The target is bS6, a protein of the small ribosomal subunit, here from Chloroflexota.

Target sequence: MRKYELVFIARPDLEENALGEVIQKVSNWITENNGNIEKIDQWGKRKLAYPIRKQTEGHYVLMNLALPPAFVPELERNLRYLEQVMRFLITQQ

The starting design is a helical minibinder of 64 residues: MTQEQFNAHVDAQIEFFRKVAGVDFDAVRAEIDSELELEGGEEPTEEQMDRAWKVLMKAVLKAR

Here is the predicted structure of the unmutated complex.
């Protein structure tokens, strides 16, 4: 187990319930693969430095994770294909 | 978008995260410039814009 930080930007048009479903989906990937979520911070809808998919805003979500290093590439792959996530970054603490 | 527009948007984002997370504006600005190596008014590619965002996010996560 190693500690990671995940930041992702979700589509701005997601309502609170829909954003919660995205967060839950990401959370399930982690917990189903021997990971643990230590903290979730929602920084809210923020302006972007440049448009992504014609969107000028996005929901910032930050997560503190503990997960097996071997799962990180799969988590990245899952995030890359999740339509509601416009951008993400995973860093090791 | 033009290089000038991009740089202005990046500066605004670094300033926002300086205020809310304490990132070092000058350090982040310099790292983005070094990472992207944009020259002579070139329009940034989407990959370059993504790299700038990742530089900024790494700094934000470190500052927290």
């Amino acid at each position: 187990m190693r500690k990671y930080e995940l930041v992702f930007i979700a589509r701005p048009d997601l309502e609170e319930n829909a954003l919660g479903e995205v967060i839950q989906k990401v959370s399930n990937w982690i917990t189903e693969n021997n990971g643990n979520i230590e903290k979730i911070d929602q920084w809210g809808k923020r302006k972007l430095a440049y448009p992504i998919r014609k969107q000028t805003e996005g929901h910032y979500v930050l997560m503190n994770l503990a997960l097996p290093p071997a799962f990180v590439p799969e988590l990245e792959r899952n995030l890359r294909y999740l339509e509601q996530v416009m951008r993400f970054l995973i860093t090791q603490q | 978008m033009t290089q000038e527009q991009f740089n202005a948007h990046v500066d605004a984002q670094i300033e926002f995260f300086r205020k809310v997370a304490g990132v070092d504006f000058d350090a982040v600005r310099a790292e983005i410039d070094s990472e992207l190596e944009l020259e002579g008014g070139e329009e940034p590619t989407e990959e370059q814009m993504d790299r700038a965002w990742k530089v900024l996010m790494k700094a934000v996560l470190k500052a927290r």

The site is a face of the target's β-sheet, where hydrophobic and aromatic residues (V7, I9, W43, Y60, L62, F88, L89) lie among charged ones (E5, D41, R46, R87), together with the loop from L48 to P51. The binder meets it mainly through helices 1 and 3.

All structures and outcomes here come from computational prediction, not measurement. Each mutant is built on and compared with the template, the best design so far. Residues below belong to the binder unless marked as the target's.

## Mutant 1

F6→D + L61→K ranks worse than the starting design. In the template, F6 on helix 1 grazes target Y50 and L61 on helix 3 rests against target E5. Lysine might seem a natural partner for that glutamate, but the mutant has no reliable binding pose, so such a pairing cannot be checked.

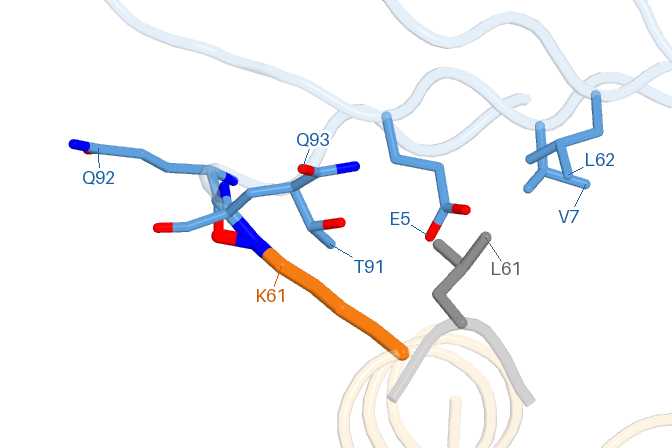
L61→K near target E5, V7 and L62, with the old side chain in gray, the new one in orange and target residues in blue. Only one of the repeated predictions is pictured each time, with dashes for its possible hydrogen bonds; a bond that most other predictions lack is treated as absent in the text.

## Mutant 2

With V10→W + D50→P, the design ranks worse. V10 only brushes target A49, whereas D50 forms a salt bridge with target R87. Proline removes that charge and may distort helix 3, and tryptophan could crowd the target loop. The mutant's placement is too uncertain to confirm either idea.

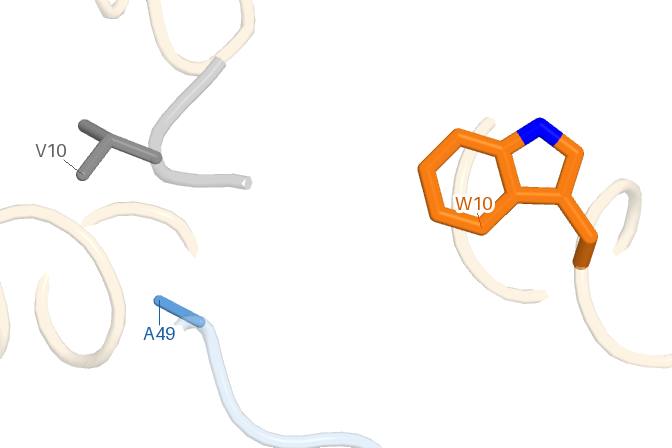
V10→W beside target A49, with the mutant laid onto the template's pose.

## Mutant 3

H9→G + F17→Y ranks better and becomes the template. The contacts do not readily explain why. H9 lay against target A49, which glycine hardly reaches, and F17's packing with target W43 and Y60 gives way to a tyrosine that only skims those residues and target R46.

Elsewhere, W53 gains packing against target Y60, while V60 leaves target W43 and R64 leaves target L62. A better seated W53 may outweigh the losses, but neither mutation can be credited alone.

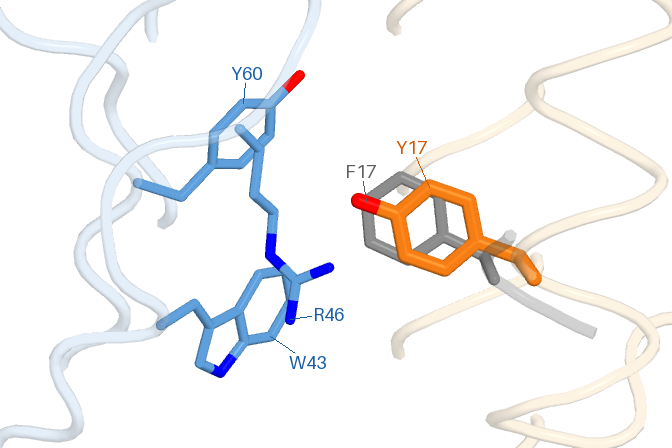
F17→Y among target W43, R46 and Y60.

## Mutant 4

M1→L + L61→V ranks worse than the new template. M1, in the N-terminal loop, covers target Y50 and P51, and leucine keeps only Y50. Valine at 61 still meets target E5. The lost loop contact may matter, as may valine's shorter reach and lower preference for helices.

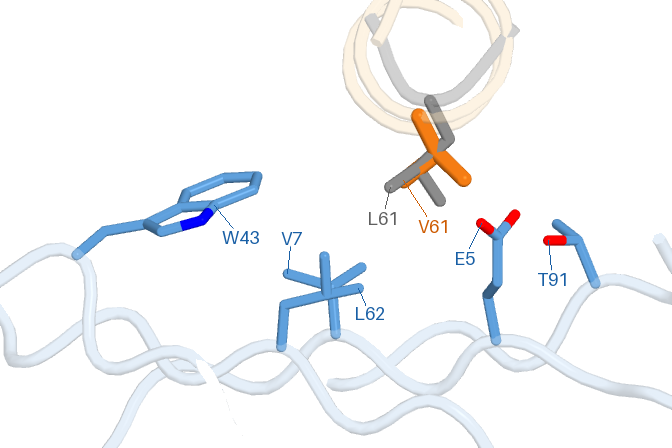
L61→V with target E5, V7, W43 and L62.

## Mutant 5

The pair E46→D + W53→L ranks worse. W53, on helix 3, spreads across target I9, Y50, Y60, R87, F88 and L89 and hydrogen bonds to Y60. Leucine retains just Y50 and R87, and the shorter acid at 46 loses a faint contact with target R87.

Nearby D50, K54 and M57 also lose packing. Y17 and V20 settle against target W43, and Y17 hydrogen bonds to target Y60, but this apparently cannot replace the broad indole ring.

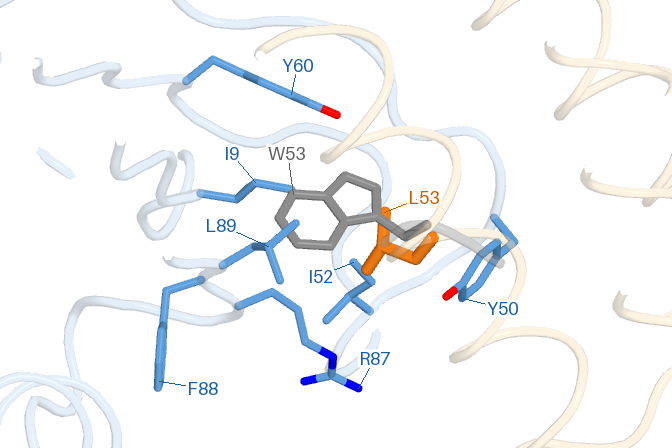
W53→L surrounded by target I9, Y50, Y60, R87 and L89.

## Mutant 6

D50→T + R64→F ranks worse, and the model cannot place it with confidence. In the template, D50 pairs with target R87, while the C-terminal R64 pairs with target D41 and leans on target W43. Neutral replacements cannot form these salt bridges, which probably costs more than is gained by removing R64's charge from near target K39.

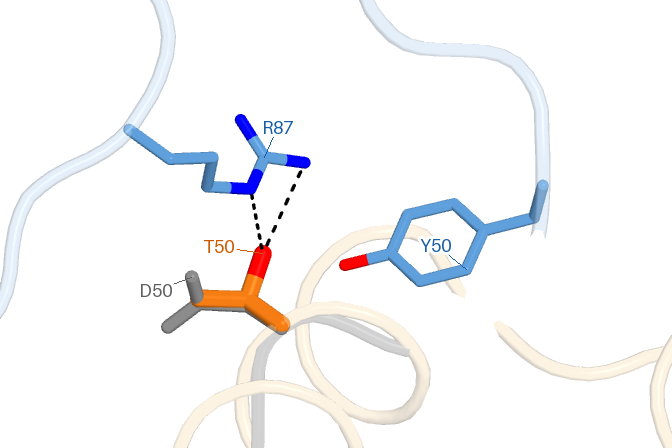
D50→T next to target Y50 and R87.

## Mutant 7

Combining Y17→L + L61→Y gives a mutant that ranks worse. Locally it looks attractive: L17, V20 and V60 now pack against target W43, and Y61 keeps target E5 while adding target L62 and a hydrogen bond to the backbone of target L6.

However, W53, K58 and R64 lose their packing against target Y60, L89 and W43, respectively. Helix 3 may be shifting to fit the new side chains, so it pays to look beyond the mutated positions.

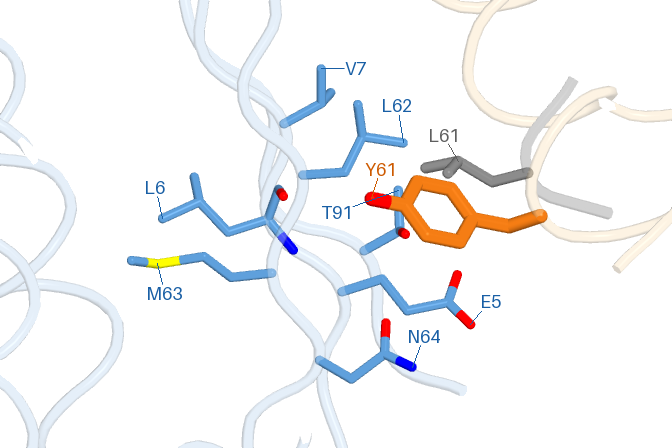
L61→Y alongside target E5, L6 and L62.

## Mutant 8

F6→S + M57→R ranks far worse, with no dependable pose. The template has F6 against target Y50 and M57 against target V7 and Y60. Serine gives up an aromatic contact, and arginine brings a charge to a largely hydrophobic patch. Either could account for the drop.

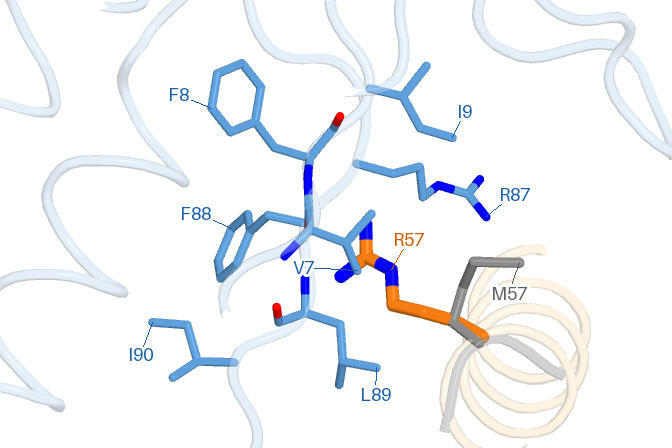
M57→R near target V7, I9 and L89, with the mutant superimposed on the template's pose.

## Mutant 9

After D50→R + W53→E, the design ranks far worse. The acid paired with target R87 becomes a like charge, and the ring covering target I9, F88 and L89 becomes a carboxylate that is costly to bury. Both are plausible causes, though no trustworthy complex is available to inspect.

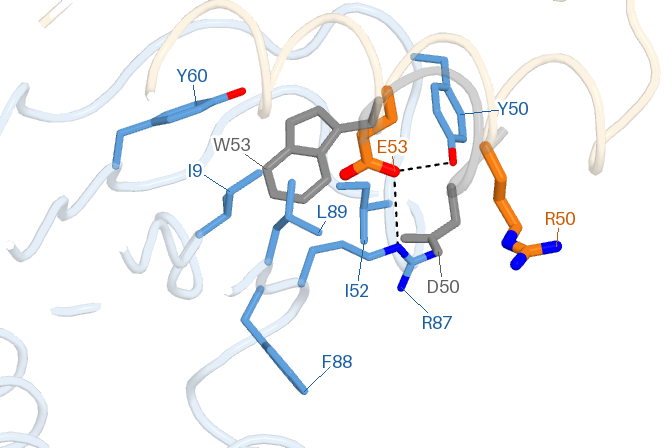
D50→R + W53→E with target I9, Y60, R87 and L89.

## Mutant 10

Y17→F + R64→E ranks worse. Restoring phenylalanine recovers its original packing against target W43 and Y60. At 64, the salt bridge to target D41 turns into a close approach of negative charges. That repulsion is a likely cost, although the reversion at 17 may contribute.

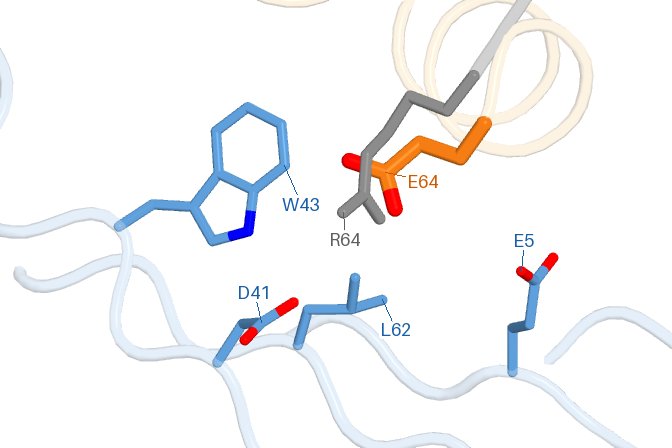
R64→E beside target D41 and W43.

## Mutant 11

W53→L + L61→Y ranks far worse and yields no convincing pose. Each mutation appeared earlier with another partner, and those mutants fell less and kept a defined interface. Perhaps helix 3 cannot accommodate a bulky tyrosine near target E5 once it lacks the tryptophan's hold on the sheet.

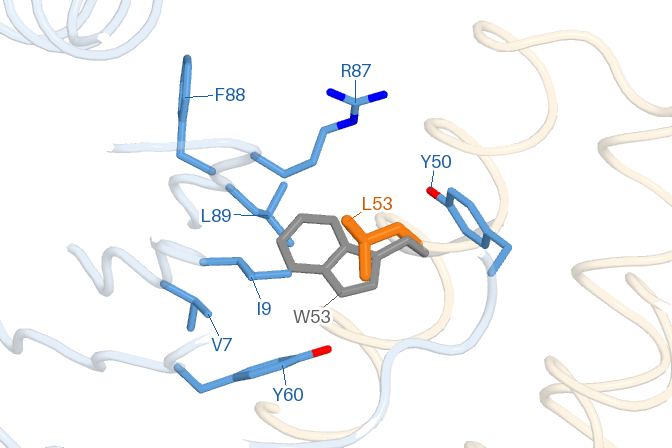
W53→L against target V7, I9, Y60 and L89.

## Mutant 12

The mutant carrying Q13→M + L61→D ranks far worse. Q13 lies against target L48 and A49 and hydrogen bonds to the backbone of target K47, a job that methionine lacks the amide to do. Aspartate at 61 would put an acid next to target E5. Both explanations rest on the template, since the mutant's pose is unresolved.

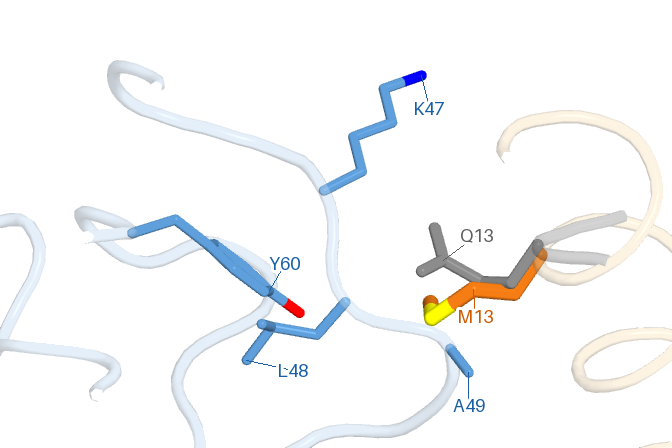
Q13→M by target K47, L48 and A49, with the mutant overlaid on the template's pose.

## Mutant 13

W53→L + K58→N ranks worse. As in mutant 5, leucine reaches only target Y50 and R87, and D50 and K54 lose packing. K58's long side chain lay along target L89 and T91, which asparagine scarcely meets. F16, Y17 and V60 gain contact with target W43 as R64 loses it, but this again seems insufficient compensation.

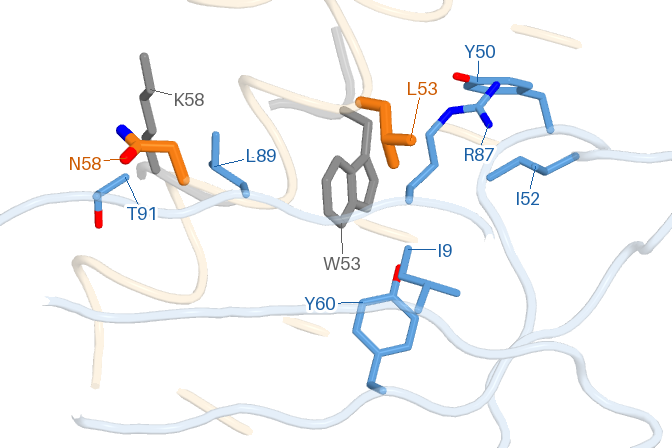
W53→L + K58→N with target Y50, R87, L89 and T91.

## Mutant 14

With M57→V + K58→E, the binder ranks far worse and has no well-defined position. Valine probably cannot span target V7 and Y60 as methionine does. Glutamate reverses the charge at 58 and offers less hydrocarbon to target L89 and T91. The two effects cannot be separated here.

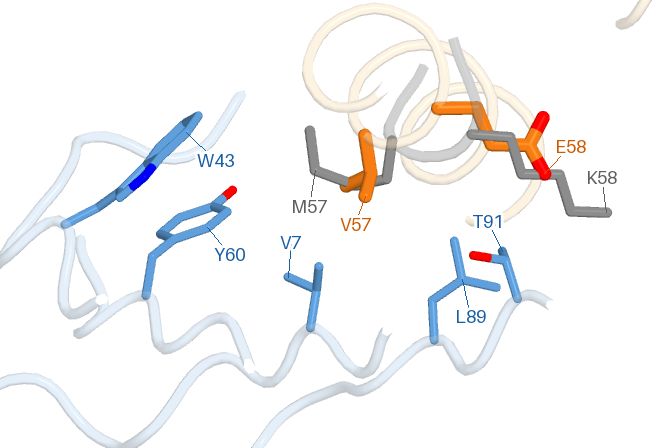
M57→V + K58→E facing target V7, Y60, L89 and T91.

## Mutant 15

G9→V + E46→Q ranks worse, and its pose is uncertain. In the template, G9 and E46 make only glancing contact with target A49 and R87, respectively, so the contacts explain little. A β-branched valine may fit poorly where histidine and glycine were both accommodated, or neutralizing E46 may weaken an attraction to target R87.

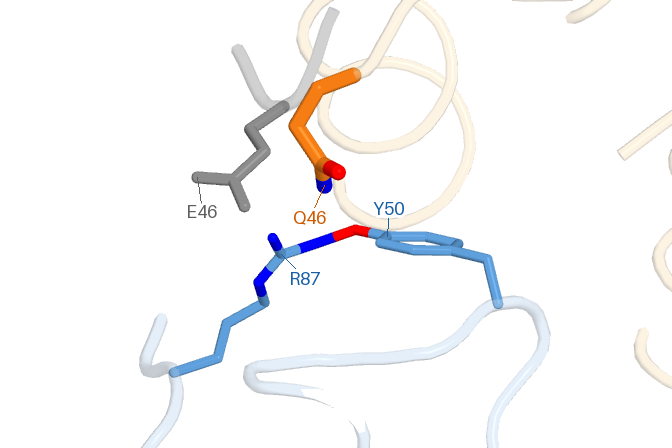
E46→Q near target Y50 and R87.

## Mutant 16

V20→E + F25→A ranks far better, and both mutations enter the template. Neither original residue had a consistent contact with the target. E20, on helix 1, now forms a salt bridge with target R46, while Y17 gains a hydrogen bond to the same arginine and L61 picks up target L62.

Giving that arginine charged and polar partners is the most visible explanation. A25, on helix 2, stays off the interface, but it could help by changing how the helices settle together.

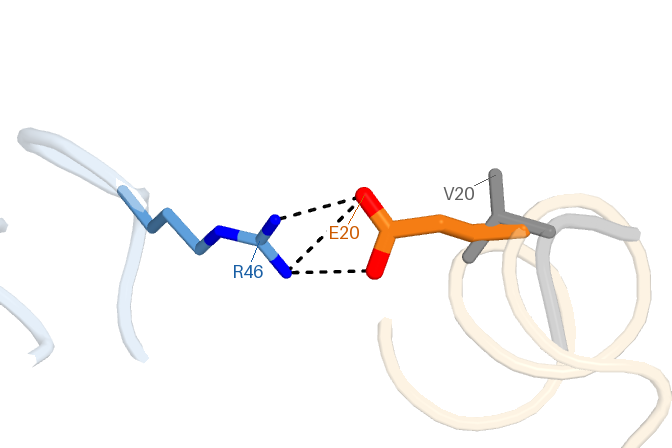
V20→E opposite target R46.

## Mutant 17

Against this template, F16→Y + W53→D ranks far worse, with no credible pose. F16 lies against target R46, and tyrosine adds only a hydroxyl. Replacing the central tryptophan with a small acid is the likelier cause, in keeping with the decline of every other mutant lacking W53.

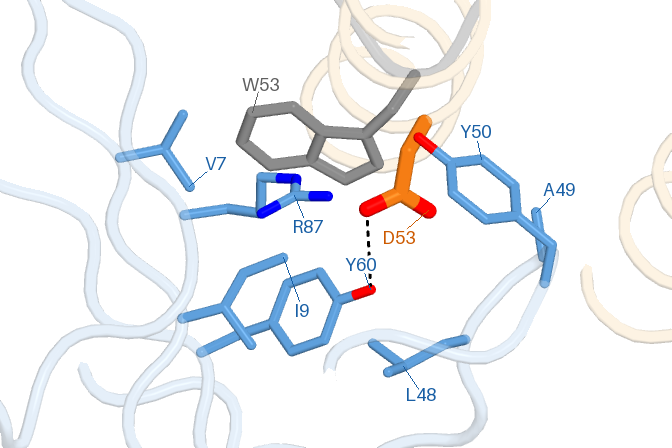
W53→D amid target V7, I9, Y50, Y60 and R87.

## What this target wants

The best design overall is mutant 16, which carries H9→G + F17→Y + V20→E + F25→A. It ranks far better than the start and has a confidently predicted interface.

Final sequence: MTQEQFNAGVDAQIEFYRKEAGVDADAVRAEIDSELELEGGEEPTEEQMDRAWKVLMKAVLKAR

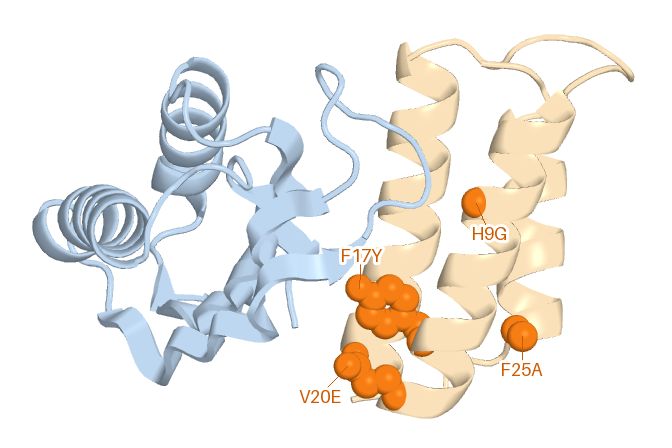
The whole final complex, with the target in pale blue, the binder in pale orange and side chains that differ from the start as orange spheres.

The predictions favor a hydrophobic center on helix 3. Tryptophan at 53 covers the sheet and hydrogen bonds to target Y60, methionine at 57 reaches target V7 and Y60, and leucine at 61 fits against target E5, W43 and L62. The long side chains of K54 and K58 line target L89. At the target loop, M1, F6 and M49 gather around target Y50, and the amide of Q13 engages the backbone of target K47.

Around that center, they favor complementary charges: acids at 46 and 50 for target R87, arginine at 64 for target D41, and glutamate at 20 for target R46, supported by the ring of F16 and a hydrogen bond from Y17.

They disfavor replacing W53, putting charges at 57 or 61, removing or reversing the salt bridges, and gaining peripheral contacts at the center's expense. Because every mutant carries two mutations, these preferences for individual positions remain inferences.